# An antibody Fv against a blue copper domain protein, mutation by mutation

The starting design is an antibody Fv that sits across strands and neighbouring loops of its target, a blue (type 1) copper domain-containing protein from Burkholderiales. All structures and outcomes here are computed predictions, and no affinity has been measured.

Starting design: VH: QVQLVQSGAEVKKPGASVKVSCKASGYTFNYYYIHWVRQAPGQGLEWMGYIRLYDGETNYHQNFKDRVTMTRDTSISTAYMELSRLRSDDTAVYYCARSLSMFVTTGGFDPWGQGTTVTVSS VL: DIVMSQSPSSLSASVGDRVTITCKSSQSLSSSNGKHNFLAWYQQKPGKSPKLLIYWAIFRASGVPDRFSGSGSGTDFTLTISSLQPEDFATYYCQQFRNGYTFGQGTKLEIK

Target: MRFDPPDLTVARGDHVVWINKDLFPHTATSDAKAFDSRDIAPDASWSHVVRETGRYMYSCTLHPTMHAVLNVR

Predicted structure:
Amino acid sequence: MRFDPPDLTVARGDHVVWINKDLFPHTATSDAKAFDSRDIAPDASWSHVVRETGRYMYSCTLHPTMHAVLNVR
Amino acid sequence: QVQLVQSGAEVKKPGASVKVSCKASGYTFNYYYIHWVRQAPGQGLEWMGYIRLYDGETNYHQNFKDRVTMTRDTSISTAYMELSRLRSDDTAVYYCARSLSMFVTTGGFDPWGQGTTVTVSS
Amino acid sequence: DIVMSQSPSSLSASVGDRVTITCKSSQSLSSSNGKHNFLAWYQQKPGKSPKLLIYWAIFRASGVPDRFSGSGSGTDFTLTISSLQPEDFATYYCQQFRNGYTFGQGTKLEIK
């Protein structure tokens, strides 16, 4: 189980979609509380738009070893 | 600045093979997928398959499964598509295109390479 | 394969017209919670590679003018050009990525 890609770069205003392809729930939760998907059920989706540039570290709160970075340019 | 640059046009005889390259620049190569899509003259777009650049895992459309091989060389940020046992109806423009993963993505193919014309004739 | 059917196959329109192109899929393209549809639209000008216009059925790609919009869900999708410009002469393709990857047959837009 991992975020794929573990390091994604997007532009301000892009809609980033998380799709859960596993058989368990996941979250996409920013370390700095900039976003939190809450539970994303299997085969469900959640999206977010980041308006400010920056480097946003996030993880799955249900699986502590799952980490990723969203870079917004 | 994100670019995919493909190798030049090829003329081949039936029964031969062709190998098209797709060189990436302006991003971290191995976090993405490279798709190959072809377009016969006057026709639409036909998806051939992808390679996951992180580990080289491939997924081929059933129509090409026994004739296509997709590879990459991460040291030079280049993906390759080889099509064997060519026939005249393989004459087409072959594109490479980038996608993100299916887990976290903006969706769609962006960017596309400029295309490589492959002509198969007697 | 999920089959993608576009209509019309071709059309002619004048600068300033509102143009709609439809795309139907043989299976639903929705995520299980219905929030997103696995559909993209591309523009291809003669002699050029395709260019991404719309992703996730409704979002414009970076640099795409506001006159382009996507709508629809499930199996029925529409690309709209609200005020046609001379540079919009092209062929337009829809593409599903819900299960495998399949393109519609294309819609050729000619400008009078």
């Amino acid at each position: 189980m991992r975020f794929d890609p573990p390091d994604l770069t997007v532009a301000r205003g892009d809609h980033v979609v998380w799709i859960n392809k596993d058989l368990f729930p996941h979250t996409a939760t920013s370390d700095a509380k900039a976003f939190d998907s809450r539970d994303i059920a299997p085969d469900a989706s959640w999206s977010h738009v980041v308006r400010e540039t920056g480097r946003y570290m996030y993880s799955c709160t249900l699986h502590p070893t799952m980490h990723a970075v969203l870079n917004v340019r | 600045q994100v670019q995919l640059v493909q190798s030049g046009a090829e003329v081949k005889k039936p029964g031969a093979s062709v190998k098209v390259s797709c060189k990436a620049s302006g991003y971290t190569f191995n976090y993405y997928y490279i798709h190959w899509v072809r377009q016969a003259p006057g026709q639409g777009l036909e998806w051939m398959g992808y390679i996951r650049l992180y580990d080289g895992e491939t997924n081929y459309h059933q129509n090409f499964k026994d004739r296509v091989t997709m590879t990459r060389d991460t040291s030079i940020s280049t993906a390759y598509m080889e099509l064997s046992r060519l026939r005249s109806d393989d004459t087409a423009v072959y594109y490479c295109a980038r996608s993100l993963s299916m887990f976290v993505t903006t969706g769609g193919f962006d960017p596309w390479g400029q295309g490589t014309t492959v002509t198969v004739s007697s | 394969d999920i089959v993608m059917s576009q209509s019309p196959s071709s059309l002619s329109a004048s600068v300033g017209d509102r143009v709609t192109i439809t795309c139907k899929s043989s299976q639903s393209l929705s995520s299980s919670n219905g929030k997103h549809n696995f559909l993209a639209w591309y523009q291809q000008k003669p002699g050029k590679s395709p260019k991404l216009l719309i992703y996730w059925a409704i979002f414009r790609a970076s640099g795409v003018p506001d006159r382009f919009s996507g709508s629809g869900s499930g199996t029925d999708f529409t690309l709209t050009i609200s005020s046609l410009q001379p540079e919009d002469f092209a062929t337009y393709y829809c593409q599903q990525f819900r299960n495998g990857y399949t393109f519609g047959q294309g819609t050729k837009l000619e400008i009078k």

Numbering is sequential along each chain and follows no antibody scheme. Binder residues are marked VH or VL, and all others belong to the target.

In CDR-H3, VH Phe103, VH Val104 and VH Thr105 form backbone hydrogen bonds with the target's Ile19, Asp4 and Val17, respectively. CDR-L1 follows the stretch from Pro42 to Ser47 with a network of hydrogen bonds. Aromatic side chains from VL cover His15, Val17 and Ile19, while VH Tyr31 rests against Pro6 and Asp7.

## Serine in place of VH Thr105

Should serine in place of VH Thr105 be avoided?

Prediction: No, it is expected to boost binding. Either residue at this CDR-H3 position bonds to Val17 backbone to backbone. With serine, VH Ser101 gains contact with Pro5 and VH Thr106 with Asp14, although VH Val104 stops resting against Asp4. Removing threonine's methyl group may let the loop settle more comfortably. The mutation is carried forward.

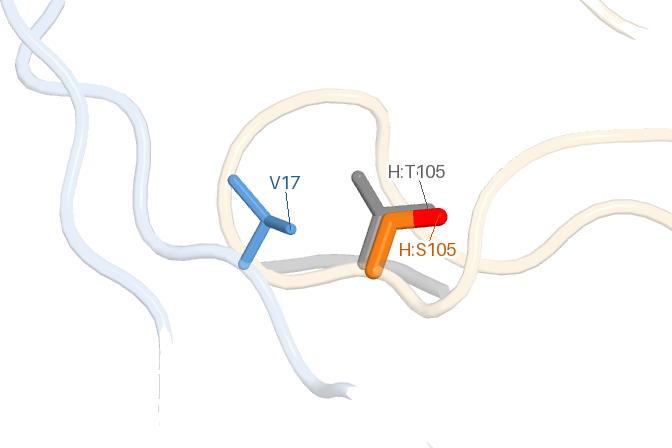
Serine in place of VH Thr105 beside Val17, with the old side chain gray, the new one orange and the target blue. Dashes in these pictures mark polar contacts in a single prediction; a bond that most other predictions lack is treated as absent in the text.

## Threonine in place of VH Tyr31

Up, down, or flat: binding with threonine in place of VH Tyr31?

Prediction: Flat. In the best design so far, this CDR-H1 tyrosine lies against Pro5, Pro6 and Asp7, whereas the shorter threonine only grazes Pro5. The ring's contacts apparently add little. Tyrosine stays.

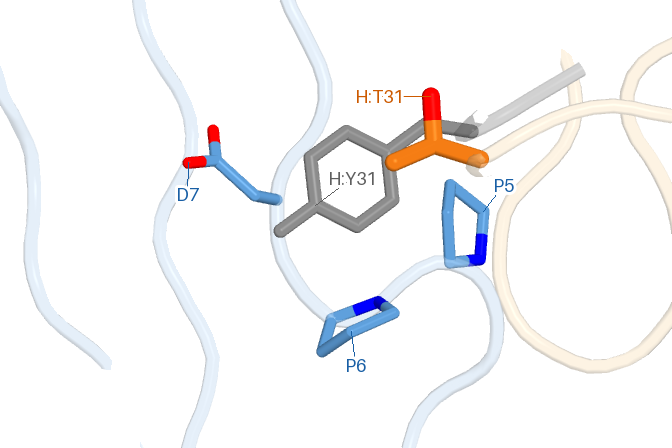
Threonine in place of VH Tyr31, with the target's Pro5, Pro6 and Asp7.

## Tryptophan in place of VL Phe59

How does tryptophan in place of VL Phe59 affect complex formation?

Prediction: Complex formation is favoured. Phenylalanine at this CDR-L2 position contacts His15, and tryptophan keeps that contact while also reaching Val17. Its larger ring system probably buries more of the strand's nonpolar surface. The mutation joins VH Ser105 in the best design so far.

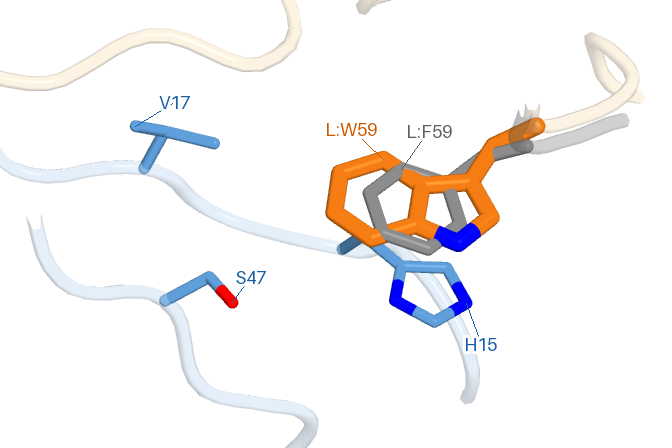
Tryptophan in place of VL Phe59, with the target's His15, Val17 and Ser47.

## Phenylalanine in place of VH Ser105

Should phenylalanine in place of VH Ser105 be avoided?

Prediction: Yes, modelled binding drops. The backbone hydrogen bond to Val17 survives, and the ring earns no new contact, so the contacts alone do not explain the loss. Since serine outperforms both threonine and phenylalanine, a small side chain seems to suit this spot. Serine stays.

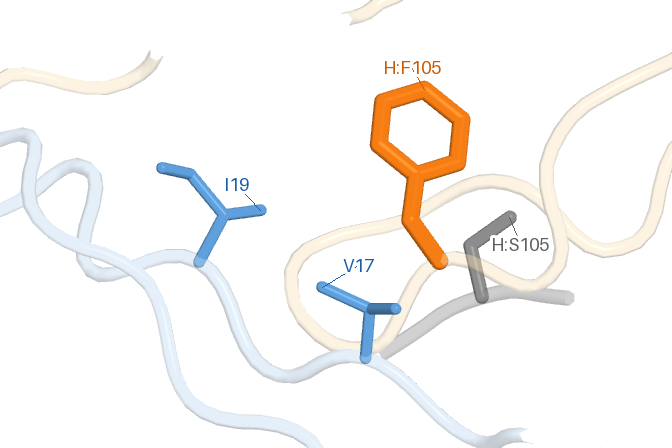
Phenylalanine in place of VH Ser105, with the target's Val17 and Ile19.

## Tyrosine in place of VL Phe38

Up, down, or flat: binding with tyrosine in place of VL Phe38?

Prediction: Down, by a large margin. Both rings lean on Ile19 from CDR-L1, so no lost contact accounts for the drop. One possibility is that tyrosine's hydroxyl is costly to bury without a hydrogen-bond partner. Phenylalanine is retained.

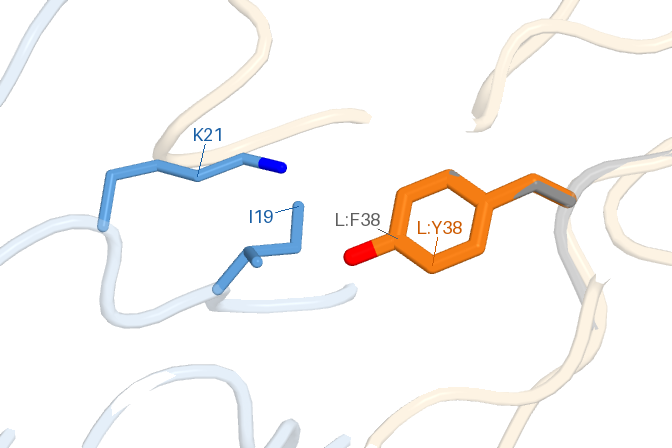
Tyrosine in place of VL Phe38, with the target's Ile19 and Lys21.

## Threonine in place of VH Tyr31, alongside VL Trp59

With VL Trp59 now present, what does threonine in place of VH Tyr31 do to complex formation?

Prediction: Complex formation is essentially unaffected. Tyrosine's contact with Pro5, Pro6 and Asp7 shrinks to a light brush with Pro5 and Asp7, again at no evident cost. The best design so far is unchanged.

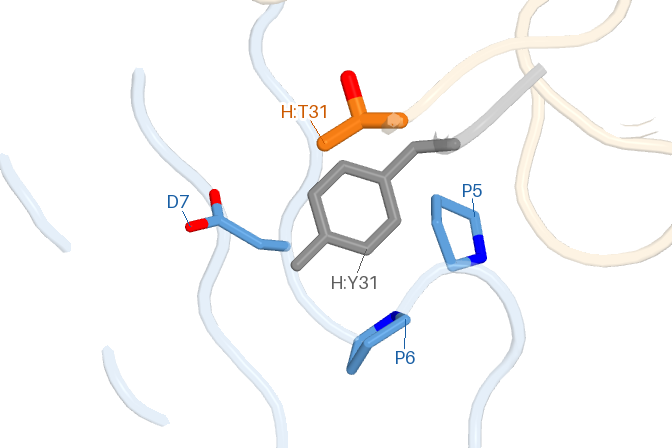
Threonine in place of VH Tyr31, shown near the target's Pro5, Pro6 and Asp7.

## Tyrosine in place of VL His36

Should tyrosine in place of VL His36 be avoided?

Prediction: Yes, expected binding drops sharply. This CDR-L1 histidine nestles against Val17, Ser45, Trp46 and Ser47, hydrogen bonding to both serines. The tyrosine design cannot be placed reliably on the target, so its contacts are unknown. Histidine's compact ring, with nitrogens able to donate and accept hydrogen bonds, plausibly fits where the longer tyrosine cannot. Histidine stays.

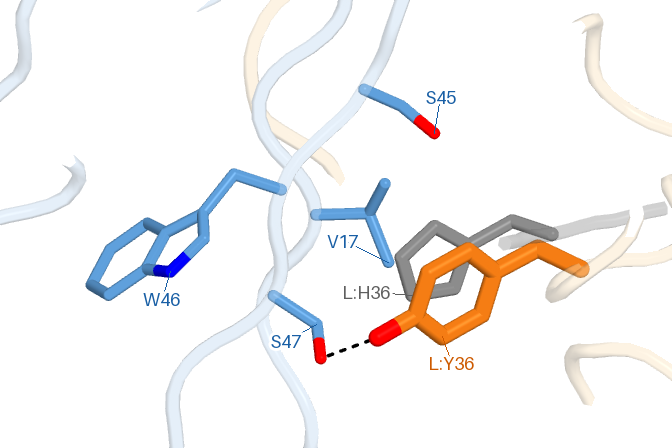
Tyrosine in place of VL His36, with the target's Val17, Ser45, Trp46 and Ser47.

## Tryptophan in place of VH Tyr31

Up, down, or flat: binding with tryptophan in place of VH Tyr31?

Prediction: Flat. Tryptophan keeps the contacts with Pro6 and Asp7 but gives up Pro5. Smaller and larger residues both fare about as well as tyrosine, suggesting a tolerant position. The mutation is not kept.

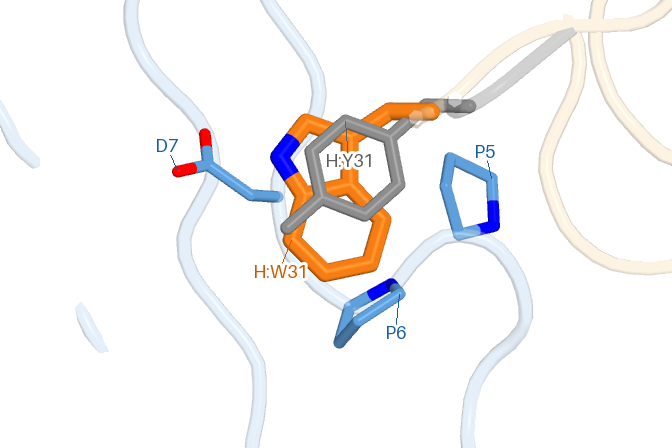
Tryptophan in place of VH Tyr31, with the target's Pro5, Pro6 and Asp7.

## Serine in place of VL Asn33

What happens to complex formation with serine in place of VL Asn33?

Prediction: Complex formation is strongly disfavoured. This CDR-L1 asparagine touches Ala44 and hydrogen bonds to both the backbone and side chain of Ser45. Serine keeps the Ala44 contact and the side-chain bond, but seems too short to reach the backbone. Neighbouring VL Ser32 also loses its bond to the Pro42 backbone. Asparagine stays.

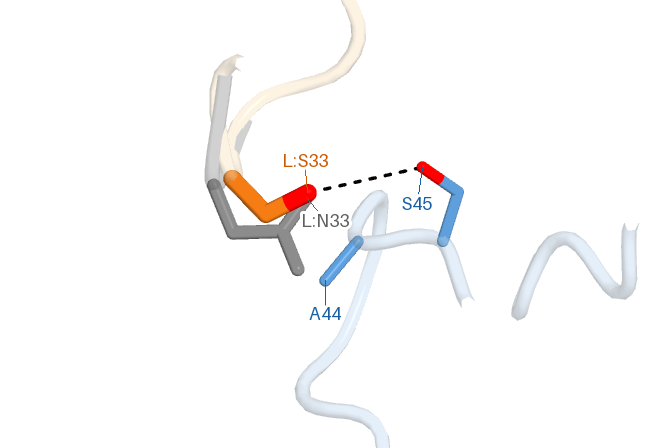
Serine in place of VL Asn33, with the target's Ala44 and Ser45.

## Isoleucine in place of VL Asn33

Should isoleucine in place of VL Asn33 be avoided?

Prediction: Yes, computed binding drops. Isoleucine still meets Ala44 but, lacking a polar side chain, bonds to Ser45 only through its own backbone. The hydroxyl of VL Ser32 lets go of the backbones of Pro42, Asp43 and Ala44, and that residue bonds to the Asp43 side chain instead. The rearranged network appears to be a poorer fit, and the mutation is dropped.

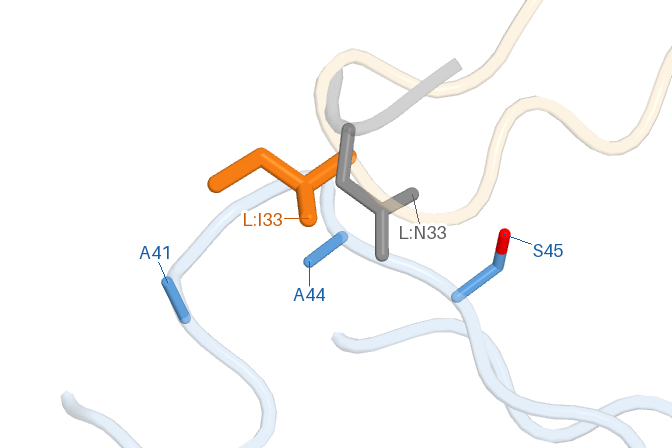
Isoleucine in place of VL Asn33, with the target's Ala41, Ala44 and Ser45.

## Tyrosine in place of VL Asn33

Up, down, or flat: binding with tyrosine in place of VL Asn33?

Prediction: Down. Tyrosine retains contact with Ala44 but makes no hydrogen bond to Ser45. VL Ser32 gains a bond to the Asp43 side chain while losing those to the Pro42 and Ala44 backbones. Every replacement tried disturbs this neighbour, which suggests that asparagine helps hold the loop in position. It remains in the design.

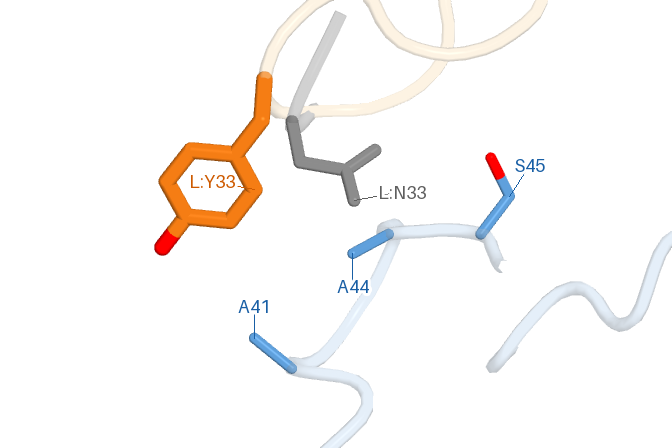
Tyrosine in place of VL Asn33, with the target's Ala41, Ala44 and Ser45.

## Aspartate in place of VH Met102

How does complex formation respond to aspartate in place of VH Met102?

Prediction: Complex formation is left about the same. This CDR-H3 methionine only skims Ile19, and aspartate makes similarly faint contact with Ile19 and Lys21. An acid could in principle pair with that lysine, but no salt bridge appears. Methionine stays.

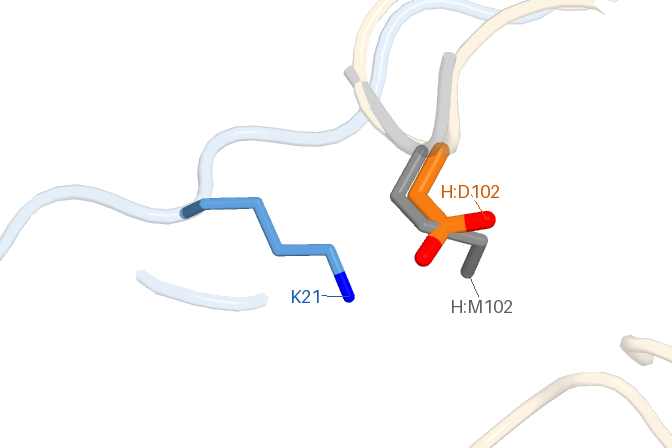
Aspartate in place of VH Met102, with the target's Lys21.

## Serine in place of VH Phe29 and asparagine in place of VL Lys35

Should serine in place of VH Phe29, together with asparagine in place of VL Lys35, be avoided?

Prediction: No, the pair boosts modelled binding. In CDR-L1, lysine hardly reaches Ser45, whereas asparagine's amide hydrogen bonds to its backbone. At VH position 29, in CDR-H1, neither residue makes lasting contact with the target. Elsewhere, VH Val104 loses its backbone bond with Asp4.

The new bond to Ser45 may help, but the VH mutation could also act through loop shape. Neither is tested alone, so neither can take the credit. Both are carried forward.

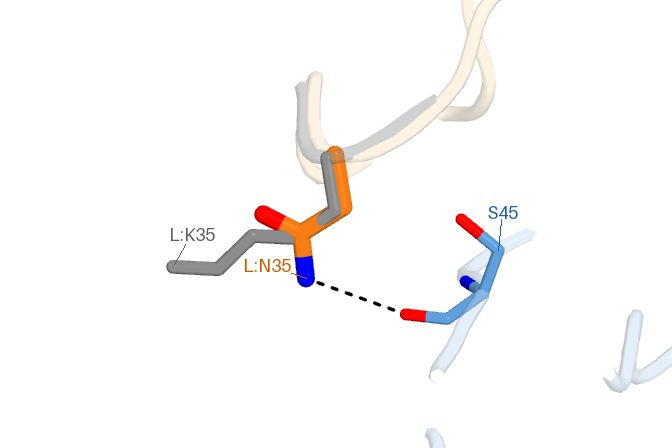
Asparagine in place of VL Lys35, with the target's Ser45.

## Leucine in place of VL Phe38

Up, down, or flat: binding with leucine in place of VL Phe38?

Prediction: Down. Leucine touches Ile19 as phenylalanine does, but VL Trp56 loses its own contact with Ile19. The flat phenyl ring may organise this hydrophobic cluster better than a smaller, branched side chain. Phenylalanine stays.

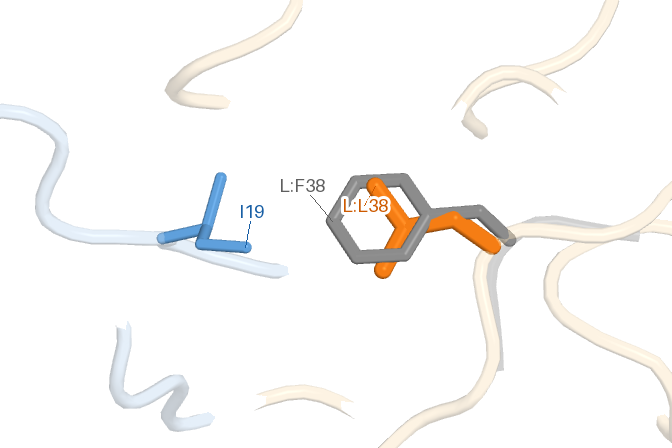
Leucine in place of VL Phe38, with the target's Ile19.

## Tryptophan in place of VL Phe38

What does tryptophan in place of VL Phe38 mean for complex formation?

Prediction: Complex formation is disfavoured. Contact with Ile19 persists, but VH Tyr33 loses its hydrogen bond to Asp4, perhaps because the extra bulk shifts the Fv. With tyrosine and leucine also faring worse, the site seems matched to phenylalanine's size and lack of polar groups. The mutation is not kept.

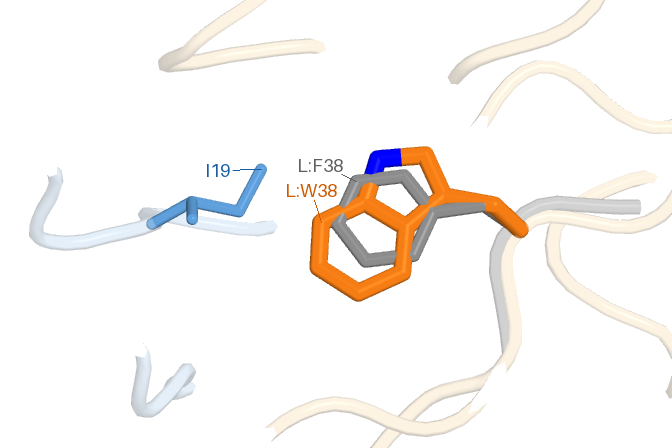
Tryptophan in place of VL Phe38, with the target's Ile19.

## Leucine in place of VL Trp59

Should leucine in place of VL Trp59 be avoided?

Prediction: Yes, computed binding falls steeply. Leucine holds on to His15 but no longer reaches Val17. VL Tyr55 also loses both its packing against His15 and its bond to that residue's backbone, and VL Trp56 parts from Ile19. A ring here seems to support the neighbouring aromatic residues. Tryptophan stays.

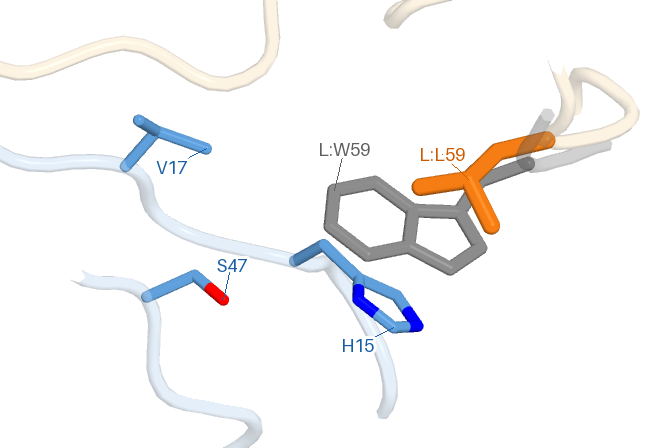
Leucine in place of VL Trp59, with the target's His15, Val17 and Ser47.

## Phenylalanine in place of VL Trp59

Up, down, or flat: binding with phenylalanine in place of VL Trp59?

Prediction: Down. Restoring the starting residue keeps the His15 contact and forfeits Val17, without the wider losses seen with leucine. This supports the idea that tryptophan's advantage lies in spanning both residues. Tryptophan is retained.

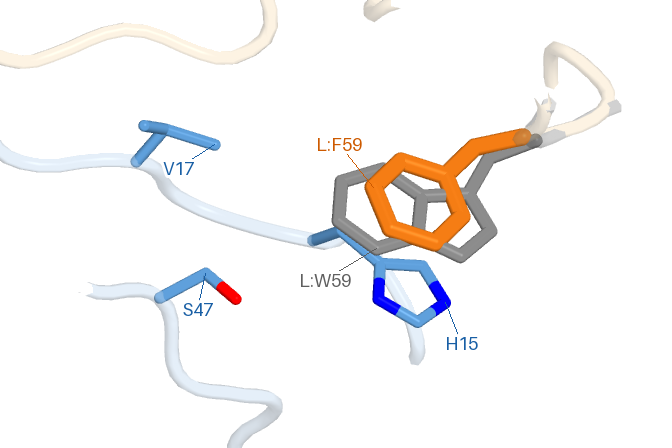
Phenylalanine in place of VL Trp59, with the target's His15, Val17 and Ser47.

## Which design is best overall?

The best design has serine in place of both VH Phe29 and VH Thr105, asparagine in place of VL Lys35, and tryptophan in place of VL Phe59. It is predicted to bind far better than the starting design, though confidence in its modelled interface is moderate.

Final design: VH: QVQLVQSGAEVKKPGASVKVSCKASGYTSNYYYIHWVRQAPGQGLEWMGYIRLYDGETNYHQNFKDRVTMTRDTSISTAYMELSRLRSDDTAVYYCARSLSMFVSTGGFDPWGQGTTVTVSS VL: DIVMSQSPSSLSASVGDRVTITCKSSQSLSSSNGNHNFLAWYQQKPGKSPKLLIYWAIWRASGVPDRFSGSGSGTDFTLTISSLQPEDFATYYCQQFRNGYTFGQGTKLEIK

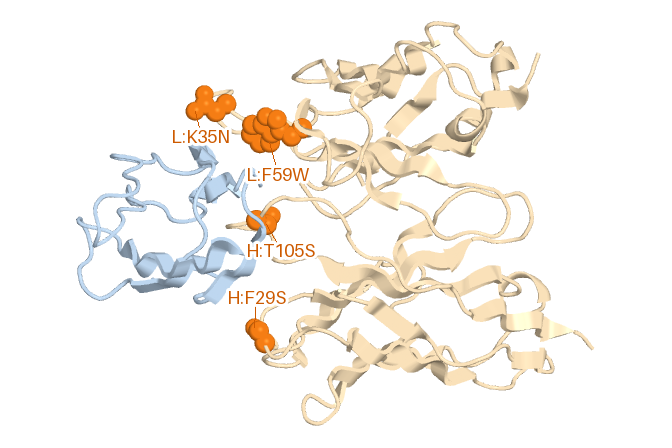
The whole final complex, with the target pale blue, the binder pale orange and the side chains that differ from the start as orange spheres.

## What does this target want from a binder?

Over His15, Val17 and Ile19, the predictions favour closely fitted aromatic residues: VL Trp59 and VL Phe38, alongside VL Tyr55 and VL Trp56. They disfavour shrinking VL Trp59, or making VL Phe38 smaller, larger or more polar.

Along Pro42 to Ser47, they favour compact polar side chains that hydrogen bond to the target's backbone and serines, notably VL Asn33 and VL His36, with VL Ser32 sharing in the network. VL Asn35 fits this pattern, although its effect is not isolated. Tyrosine in place of VL His36, and shorter, nonpolar or aromatic replacements for VL Asn33, are all predicted to weaken binding.

CDR-H3 grips Val17 and Ile19 through its backbone, and the predictions favour a small serine at VH position 105 over anything bulkier tried. In the final model, Asp4 forms a salt bridge with VH Arg52 and hydrogen bonds with VH Tyr33 and VH Tyr54, though no mutation tests those residues. VH Tyr31 and VH Met102 tolerate the replacements tried, with no predicted gain.